# Tuning a nanobody against BolA, swap by swap

The nanobody in this exercise covers a patch of the bacterial protein BolA made of helices, loops and a little strand. The surface mixes nonpolar side chains, including a phenylalanine, a cysteine and a methionine, with charged residues and exposed backbone groups.

BolA target: MPTAIQTTINRKLQDAFCPQKLEVINESHLHVGHPHHEHAFDGKGETHFRVKILSVSFSGMTRVEIHRAIYKVLQKELATCVHALALEVESV

Starting nanobody: QVQLQESGGGLVQAGGSLRLSCAASGNTSSIANMGWYRQAPGKEREFVAGILGGLEIYADSVKGRFTISRDNAKNTVYLQMNSLKPEDTAVYYCAAGLATDKELYWGQGTQVTVSS

Structure prediction before any mutation:
Amino acid sequence: MPTAIQTTINRKLQDAFCPQKLEVINESHLHVGHPHHEHAFDGKGETHFRVKILSVSFSGMTRVEIHRAIYKVLQKELATCVHALALEVESV
Amino acid sequence: QVQLQESGGGLVQAGGSLRLSCAASGNTSSIANMGWYRQAPGKEREFVAGILGGLEIYADSVKGRFTISRDNAKNTVYLQMNSLKPEDTAVYYCAAGLATDKELYWGQGTQVTVSS
């Protein structure tokens, strides 16, 4: 099930870029490693996300420009709850 | 369909200013994003500035010199170009992205020539 953070990221990216493809993946569980970990909750406190995105709005933009635009849209989440954000920007 | 009409191009001395306008008509309620691109002879079309999701995004080469704005009531986007350089010489194209479309819609272009 998508978390509140995952849903917020999805909504913000849809509104900003109207992407033809968008996938927001919670990857916090992939970094748990061997479990002497202080939390092993069901992932609702997730801080690690991967975004796969294709948008014609990125046409002609450099990867640095696209990265900057996405970070600007998500700056509140990145300043508060999202610790790591991996971006996979598909070419148009 | 959406039609885009650019205006405001011309010849200007280095260090000068121009203001470009792009008016959208037709099915304008579906426009999600608007922006400006440019193409110099022998080069690929490159992004200049856009309003994407209500945010102003600039190419590094124009940041601090160009300002994009939008008049929501008129479906018009503007590009204020200050401190112009000869390397800004290009045909400037307005572009619009519609929600769910896989293509940008393009204007006819307006020539900007910056002389040294």
């Amino acid at each position: 099930m998508p978390t509140a953070i995952q849903t917020t990221i999805n909504r913000k990216l849809q509104d900003a870029f109207c992407p033809q493809k968008l996938e927001v993946i919670n990857e916090s569980h992939l970094h748990v490693g061997h479990p002497h970990h202080e939390h092993a909750f069901d992932g609702k406190g997730e801080t690690h996300f991967r975004v796969k995105i294709l948008s014609v709005s990125f046409s002609g933009m450099t990867r640095v420009e696209i990265h900057r635009a996405i970070y600007k849209v998500l700056q509140k989440e990145l300043a508060t709850c999202v610790h790591a954000l991996a971006l996979e920007v598909e070419s148009v | 369909q959406v039609q885009l009409q650019e205006s405001g191009g011309g010849l200007v001395q280095a260090g000068g200013s121009l203001r470009l306008s792009c008016a959208a008509s037709g099915n304008t309620s579906s426009i999600a994003n608007m922006g400006w691109y440019r193409q110099a002879p022998g080069k690929e079309r490159e992004f200049v500035a856009g309003i994407l999701g209500g945010l102003e995004i600039y190419a590094d080469s124009v940041k601090g010199r160009f300002t994009i704005s939008r008049d929501n009531a008129k479906n018009t986007v503007y590009l204020q170009m200050n401190s112009l350089k000869p390397e800004d010489t290009a045909v400037y194209y307005c572009a619009a992205g519609l929600a769910t479309d896989k293509e940008l819609y393009w204007g006819q272009g307006t020539q900007v020539t910056v002389s040294s």

Every structure and every effect on binding described here comes from computation, not from experiment. Residues are numbered sequentially along each chain, not by an antibody scheme. Each variant is built on the baseline, the best design so far, and compared with it.

## 1. L52T

The CDR2 swap L52T is predicted to bind more weakly. The binder's Leu52 rests against Phe17 and Met61 of BolA, and with threonine the model finds no reliable pose. A shorter, more polar side chain probably covers this greasy spot less well.

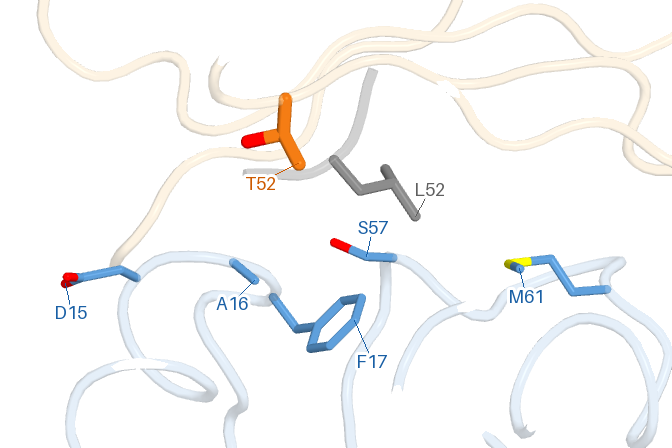
L52T laid onto the baseline pose near BolA's Phe17 and Met61, with the old side chain gray, the new one orange and target residues blue. The close-ups each come from a single predicted structure, whose polar contacts are dashed; the discussion ignores those that don't recur across predictions.

## 2. L52D

L52D, at the same position, underperforms in silico. Again the binder's placement is uncertain. Aspartate would bring a charge up to the target's Phe17 and Met61, likely giving up water without finding a partner. Leu52 stays.

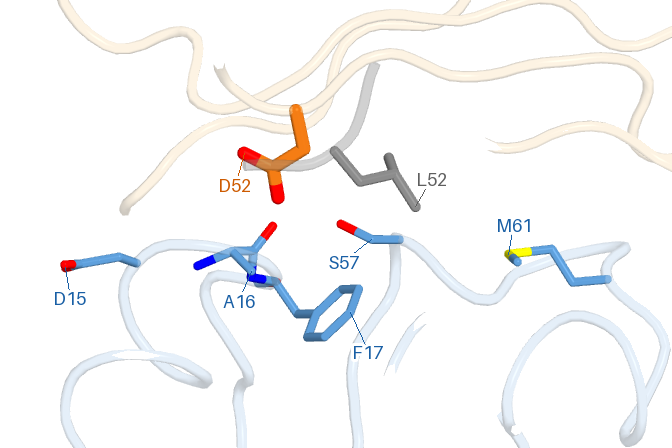
L52D overlaid on the baseline pose, with BolA's Ala16, Phe17 and Met61.

## 3. A32N and L52M

With A32N in CDR1 and L52M in CDR2, the predicted effect is strongly positive. Asn32 lies against BolA's Cys18, as alanine did. Met52 keeps the contact with Phe17 but loses Met61. Elsewhere, the binder's Tyr37 lets go of the target's Ser59, and its Asp60 moves near the like-charged Glu65.

These contacts do not explain the gain, and neither swap can be credited alone. Methionine does keep position 52 nonpolar, unlike threonine or aspartate. Both swaps enter the baseline.

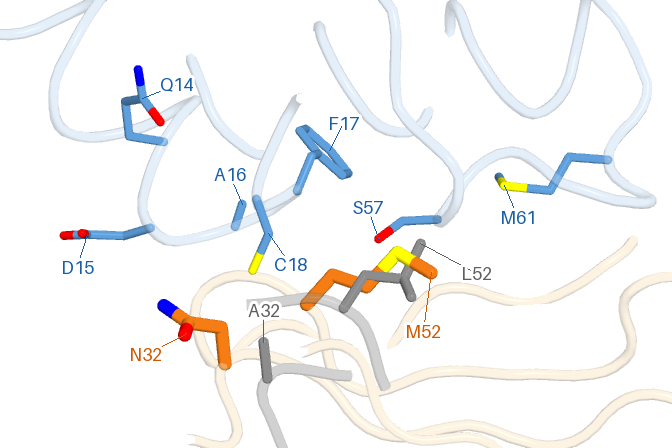
A32N and L52M beside BolA's Asp15, Phe17, Cys18 and Met61.

## 4. K102R

K102R in CDR3 is predicted to bind more weakly. Lys102 leans on BolA's Gln20, whereas Arg102 has a backbone hydrogen bond with it. The framework residue Phe47 also stops pressing against the target's Gly60. The charge is unchanged, so arginine's broader tip may be shifting the fit.

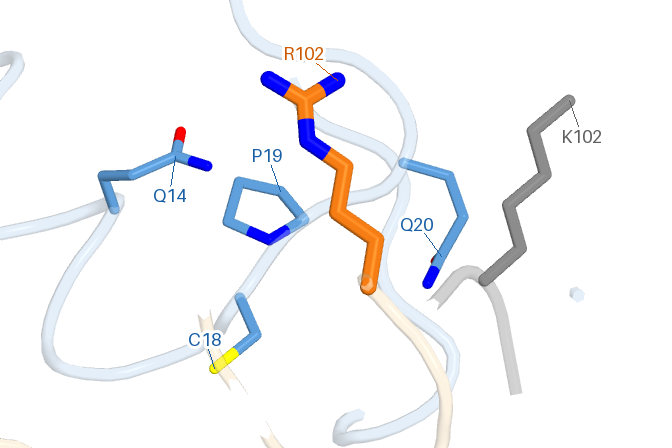
K102R near BolA's Cys18, Pro19 and Gln20, with the old binder laid onto the new pose.

## 5. I57Y and D101E

Together, I57Y and D101E underperform by a wide margin in silico. In CDR2, Ile57 sits against Ala69 and Lys72 on a BolA helix, while Asp101 in CDR3 has no consistent partner. The variant cannot be placed with confidence. Tyrosine may be too bulky for the helix face, though the two effects cannot be separated.

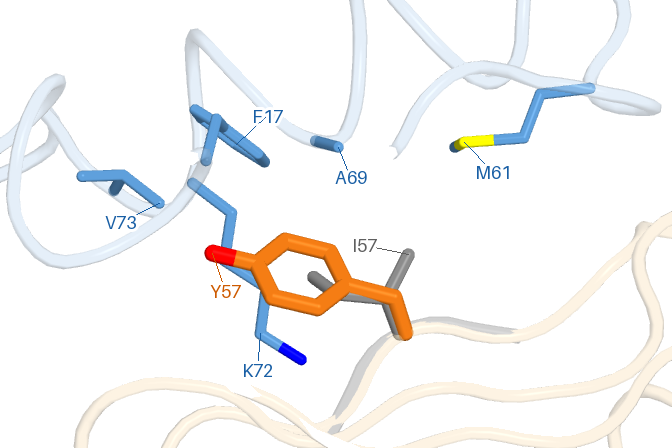
I57Y superimposed on the baseline pose, with BolA's Ala69, Lys72 and Val73.

## 6. A99I and E103Q

For the CDR3 pair A99I and E103Q, the predicted effect is negative. Position 99 only grazes BolA's Cys18, before and after. Gln103 brushes Val56 as glutamate did, and now Gln20 too. The binder's Phe47 loses its side-chain contact with the target's Gly60, which may contribute, but the local contacts offer no clear cause.

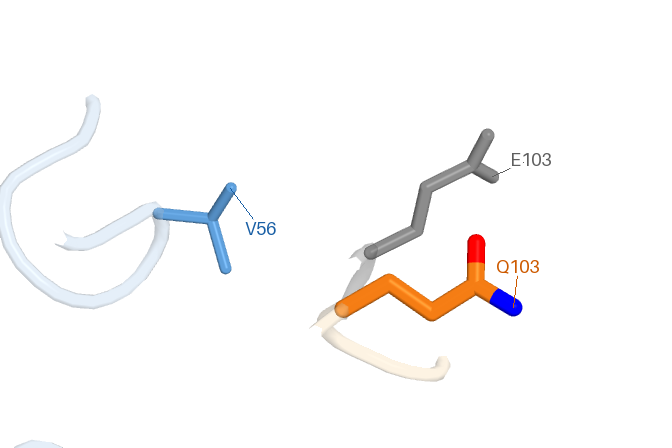
E103Q next to BolA's Val56.

## 7. A59F and K102W

The variant carrying A59F and K102W is predicted to bind far more weakly. In the baseline, Ala59 of CDR2 just reaches BolA's Glu65, and Lys102 lies along Gln20. No dependable pose emerges with the new residues. Either aromatic ring could crowd these polar surroundings.

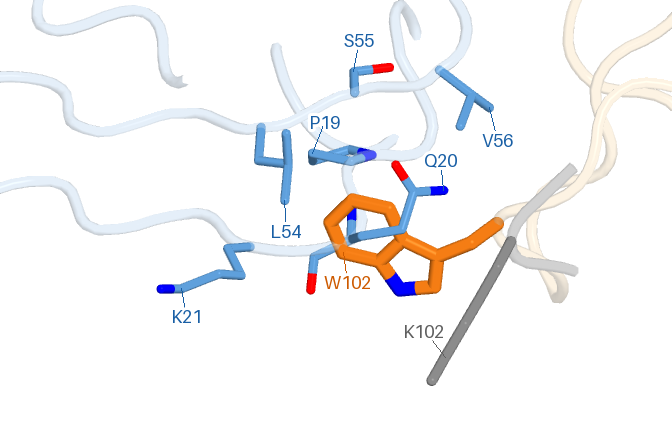
K102W placed on the baseline pose, near BolA's Pro19, Gln20 and Val56.

## 8. L98M and L104P

Combining L98M and L104P in CDR3 has a large negative predicted effect. Leu98 skims BolA's Cys18, and Leu104 makes a nonpolar contact with Val56. The variant's pose is uncertain. Proline shortens the side chain and constrains the backbone, which could cost the Val56 contact, but its share of the loss is unknown.

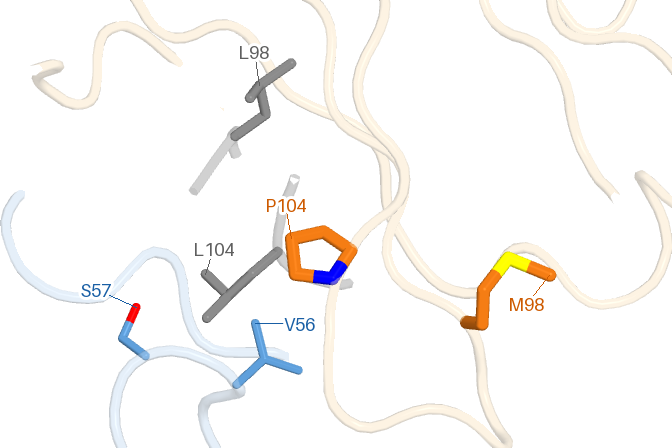
L98M and L104P with BolA's Val56 and Ser57.

## 9. L55D and A59N

L55D with A59N, both in CDR2, underperforms badly in silico. Leu55 covers BolA's Lys72 and Val73, while Ala59 sits at the fringe near Glu65. The model settles on no clear arrangement for the variant. Aspartate might seem a match for Lys72, but it cannot replace leucine's nonpolar contact with the lysine's carbon chain and the valine. A59N may also play a part.

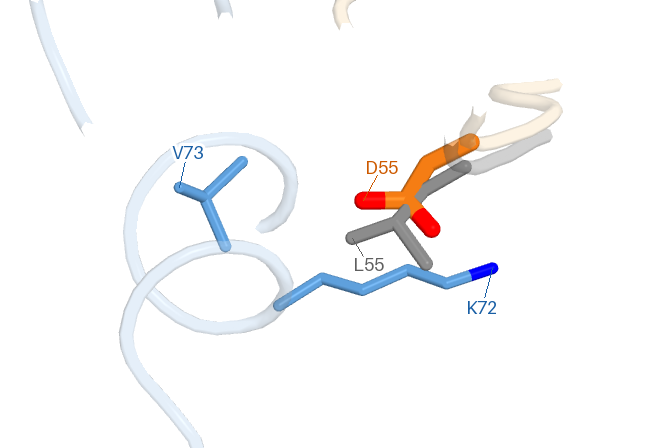
L55D beside BolA's Lys72 and Val73.

## 10. G97L

G97L in CDR3 is predicted to bind more tightly. Gly97 hardly reaches BolA's Cys18, while leucine settles against it. The binder's Lys102 now also contacts Cys18 and hydrogen-bonds to the backbone of Pro19, and its Tyr37 regains the hydrogen bond to the backbone of Ser59.

Leucine appears to fill a gap beside the fairly nonpolar cysteine, and may steady the loop as well. G97L joins the baseline.

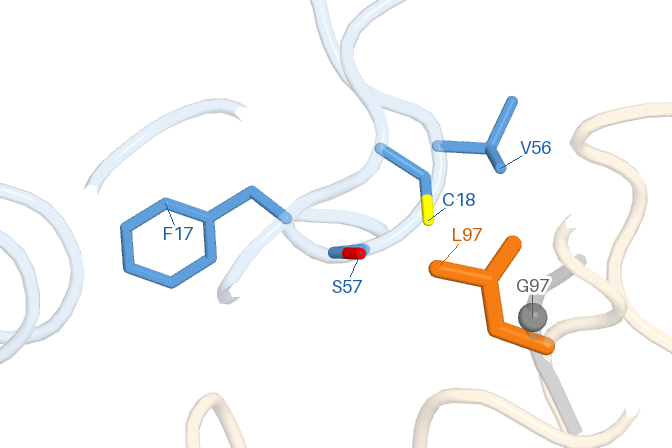
G97L among BolA's Phe17, Cys18, Val56 and Ser57.

## 11. E56P

E56P in CDR2 leaves predicted binding about the same. Glu56 hydrogen-bonds to BolA's Lys72 through its backbone, and Pro56 does likewise. The acidic side chain therefore seems dispensable. With no gain, the baseline keeps Glu56.

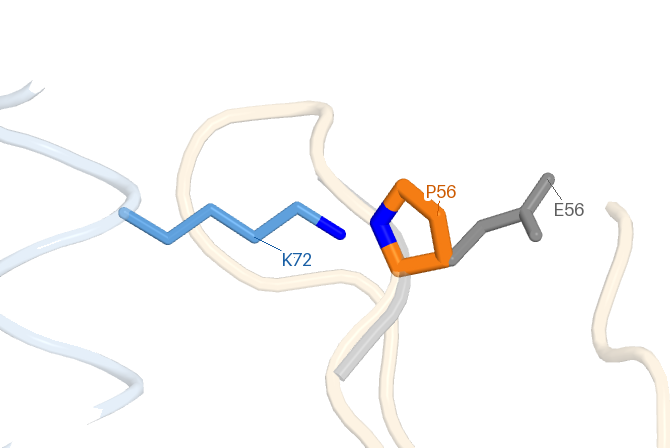
E56P next to BolA's Lys72.

## 12. L97S and K102M

The predicted effect of L97S plus K102M is strongly negative. In the baseline, both CDR3 residues touch BolA's Cys18, and Lys102 also hydrogen-bonds with Pro19 and Gln20. The variant has no trustworthy pose. Serine lacks leucine's bulk and methionine lacks lysine's amino group, so either could undo this cluster.

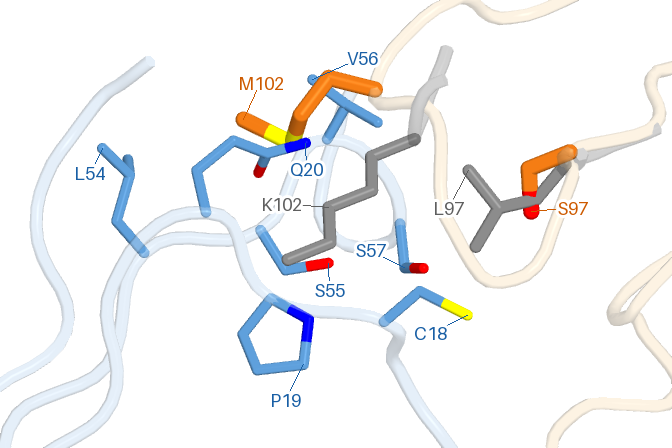
L97S and K102M laid onto the baseline pose, with BolA's Cys18, Pro19 and Gln20.

## 13. I57R

I57R is predicted to bind much more weakly. Arg57 still meets BolA's Ala69, as isoleucine did, but the neighboring Glu56 loses its backbone hydrogen bond to the target's Lys72. A long, positive side chain near BolA's Arg68 and Lys72 may push CDR2 out of place. Size could matter too, since the variant with tyrosine here also fared poorly.

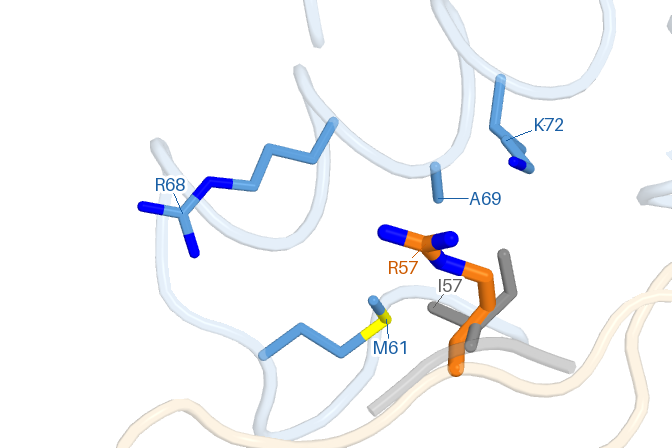
I57R with BolA's Met61, Arg68, Ala69 and Lys72.

## 14. N33L

In CDR1, N33L underperforms sharply in silico. Asn33 hydrogen-bonds to the backbone of BolA's Ala16, and with leucine the binder's position becomes doubtful. Leucine is similar in size but has no amide, so the missing hydrogen bond is a plausible cause.

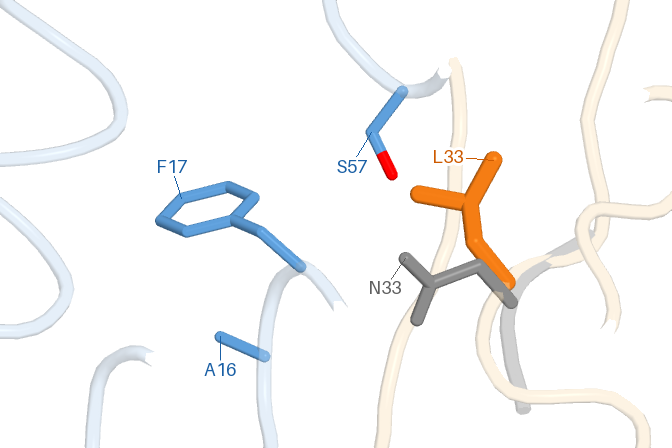
N33L overlaid on the baseline pose, near BolA's Ala16, Phe17 and Ser57.

## 15. L97P

L97P has a large negative effect on predicted binding. Leu97 lies against BolA's Cys18, whereas proline only brushes Val56 and Ser57. The binder's Lys102 loses its hold on Cys18 and Pro19, and its Asn32 loses a hydrogen bond to the backbone of Asp15. A backbone hydrogen bond from Asp101 to the target's Gln20 appears but does not compensate. Like glycine, proline seems too short to fill the space at Cys18.

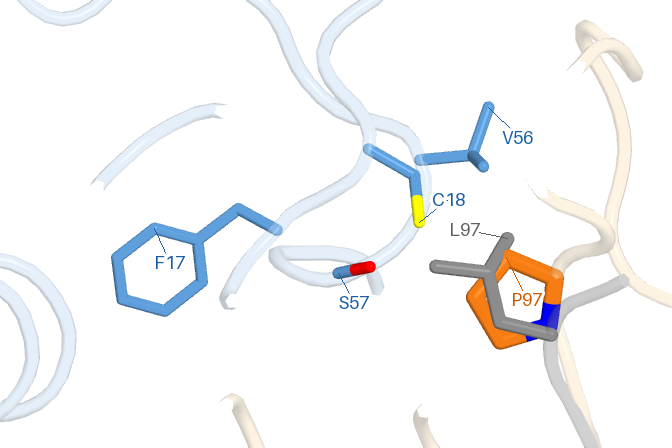
L97P among BolA's Phe17, Cys18, Val56 and Ser57.

## 16. A99F

A99F in CDR3 performs on a par with the baseline in silico. Phenylalanine, like alanine, makes only glancing contact with BolA's Cys18. The extra bulk seems to find no new surface, and Ala99 stays.

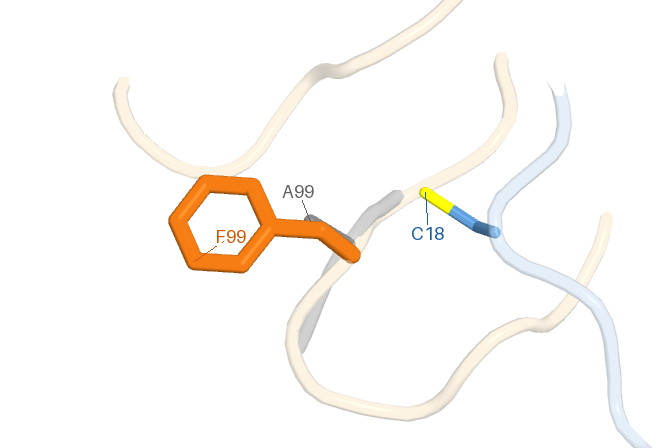
A99F near BolA's Cys18.

## The resulting design

The best design is variant 10, which carries A32N, L52M and G97L. It is predicted to bind far more tightly than the starting nanobody, although its modelled interface is only moderately certain.

Final nanobody: QVQLQESGGGLVQAGGSLRLSCAASGNTSSINNMGWYRQAPGKEREFVAGIMGGLEIYADSVKGRFTISRDNAKNTVYLQMNSLKPEDTAVYYCAALLATDKELYWGQGTQVTVSS

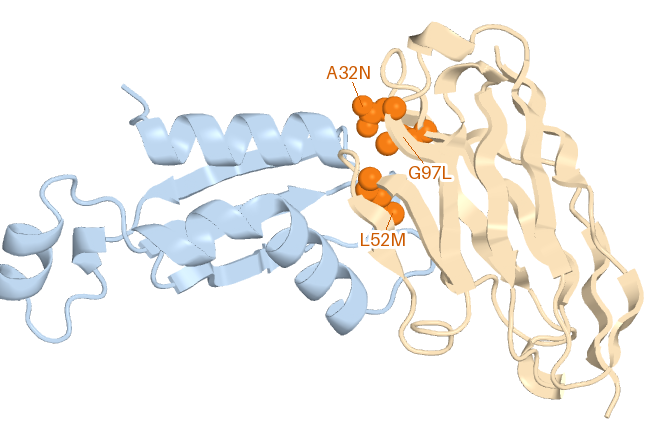
The final complex, with BolA pale blue, the nanobody pale orange and the side chains that differ from the start as orange spheres.

## What BolA wants from a binder

The predictions favor nonpolar side chains with good reach around BolA's Phe17 and Cys18: methionine or leucine at binder position 52, and leucine at 97. They also favor keeping the binder's Leu55 and Ile57 on the helix bearing Ala69, Lys72 and Val73, and Leu104 against Val56, although both leucines were changed only in paired swaps.

The modelled polar contacts go largely to the target's backbone. The binder's Asn32 and Asn33 bond to Asp15 and Ala16, and Lys102 bonds to Pro19, where even arginine is a poorer choice of side chain. Tyr37 and Phe47 hold the loop from Ser59 to Met61, and Asp60 forms a salt bridge with Arg68, though these binder positions were never varied.

The predictions argue against short polar residues at binder position 52, arginine at 57, proline at 97 and loss of the amide at 33. Proline at 56 and phenylalanine at 99 appear tolerated but add nothing.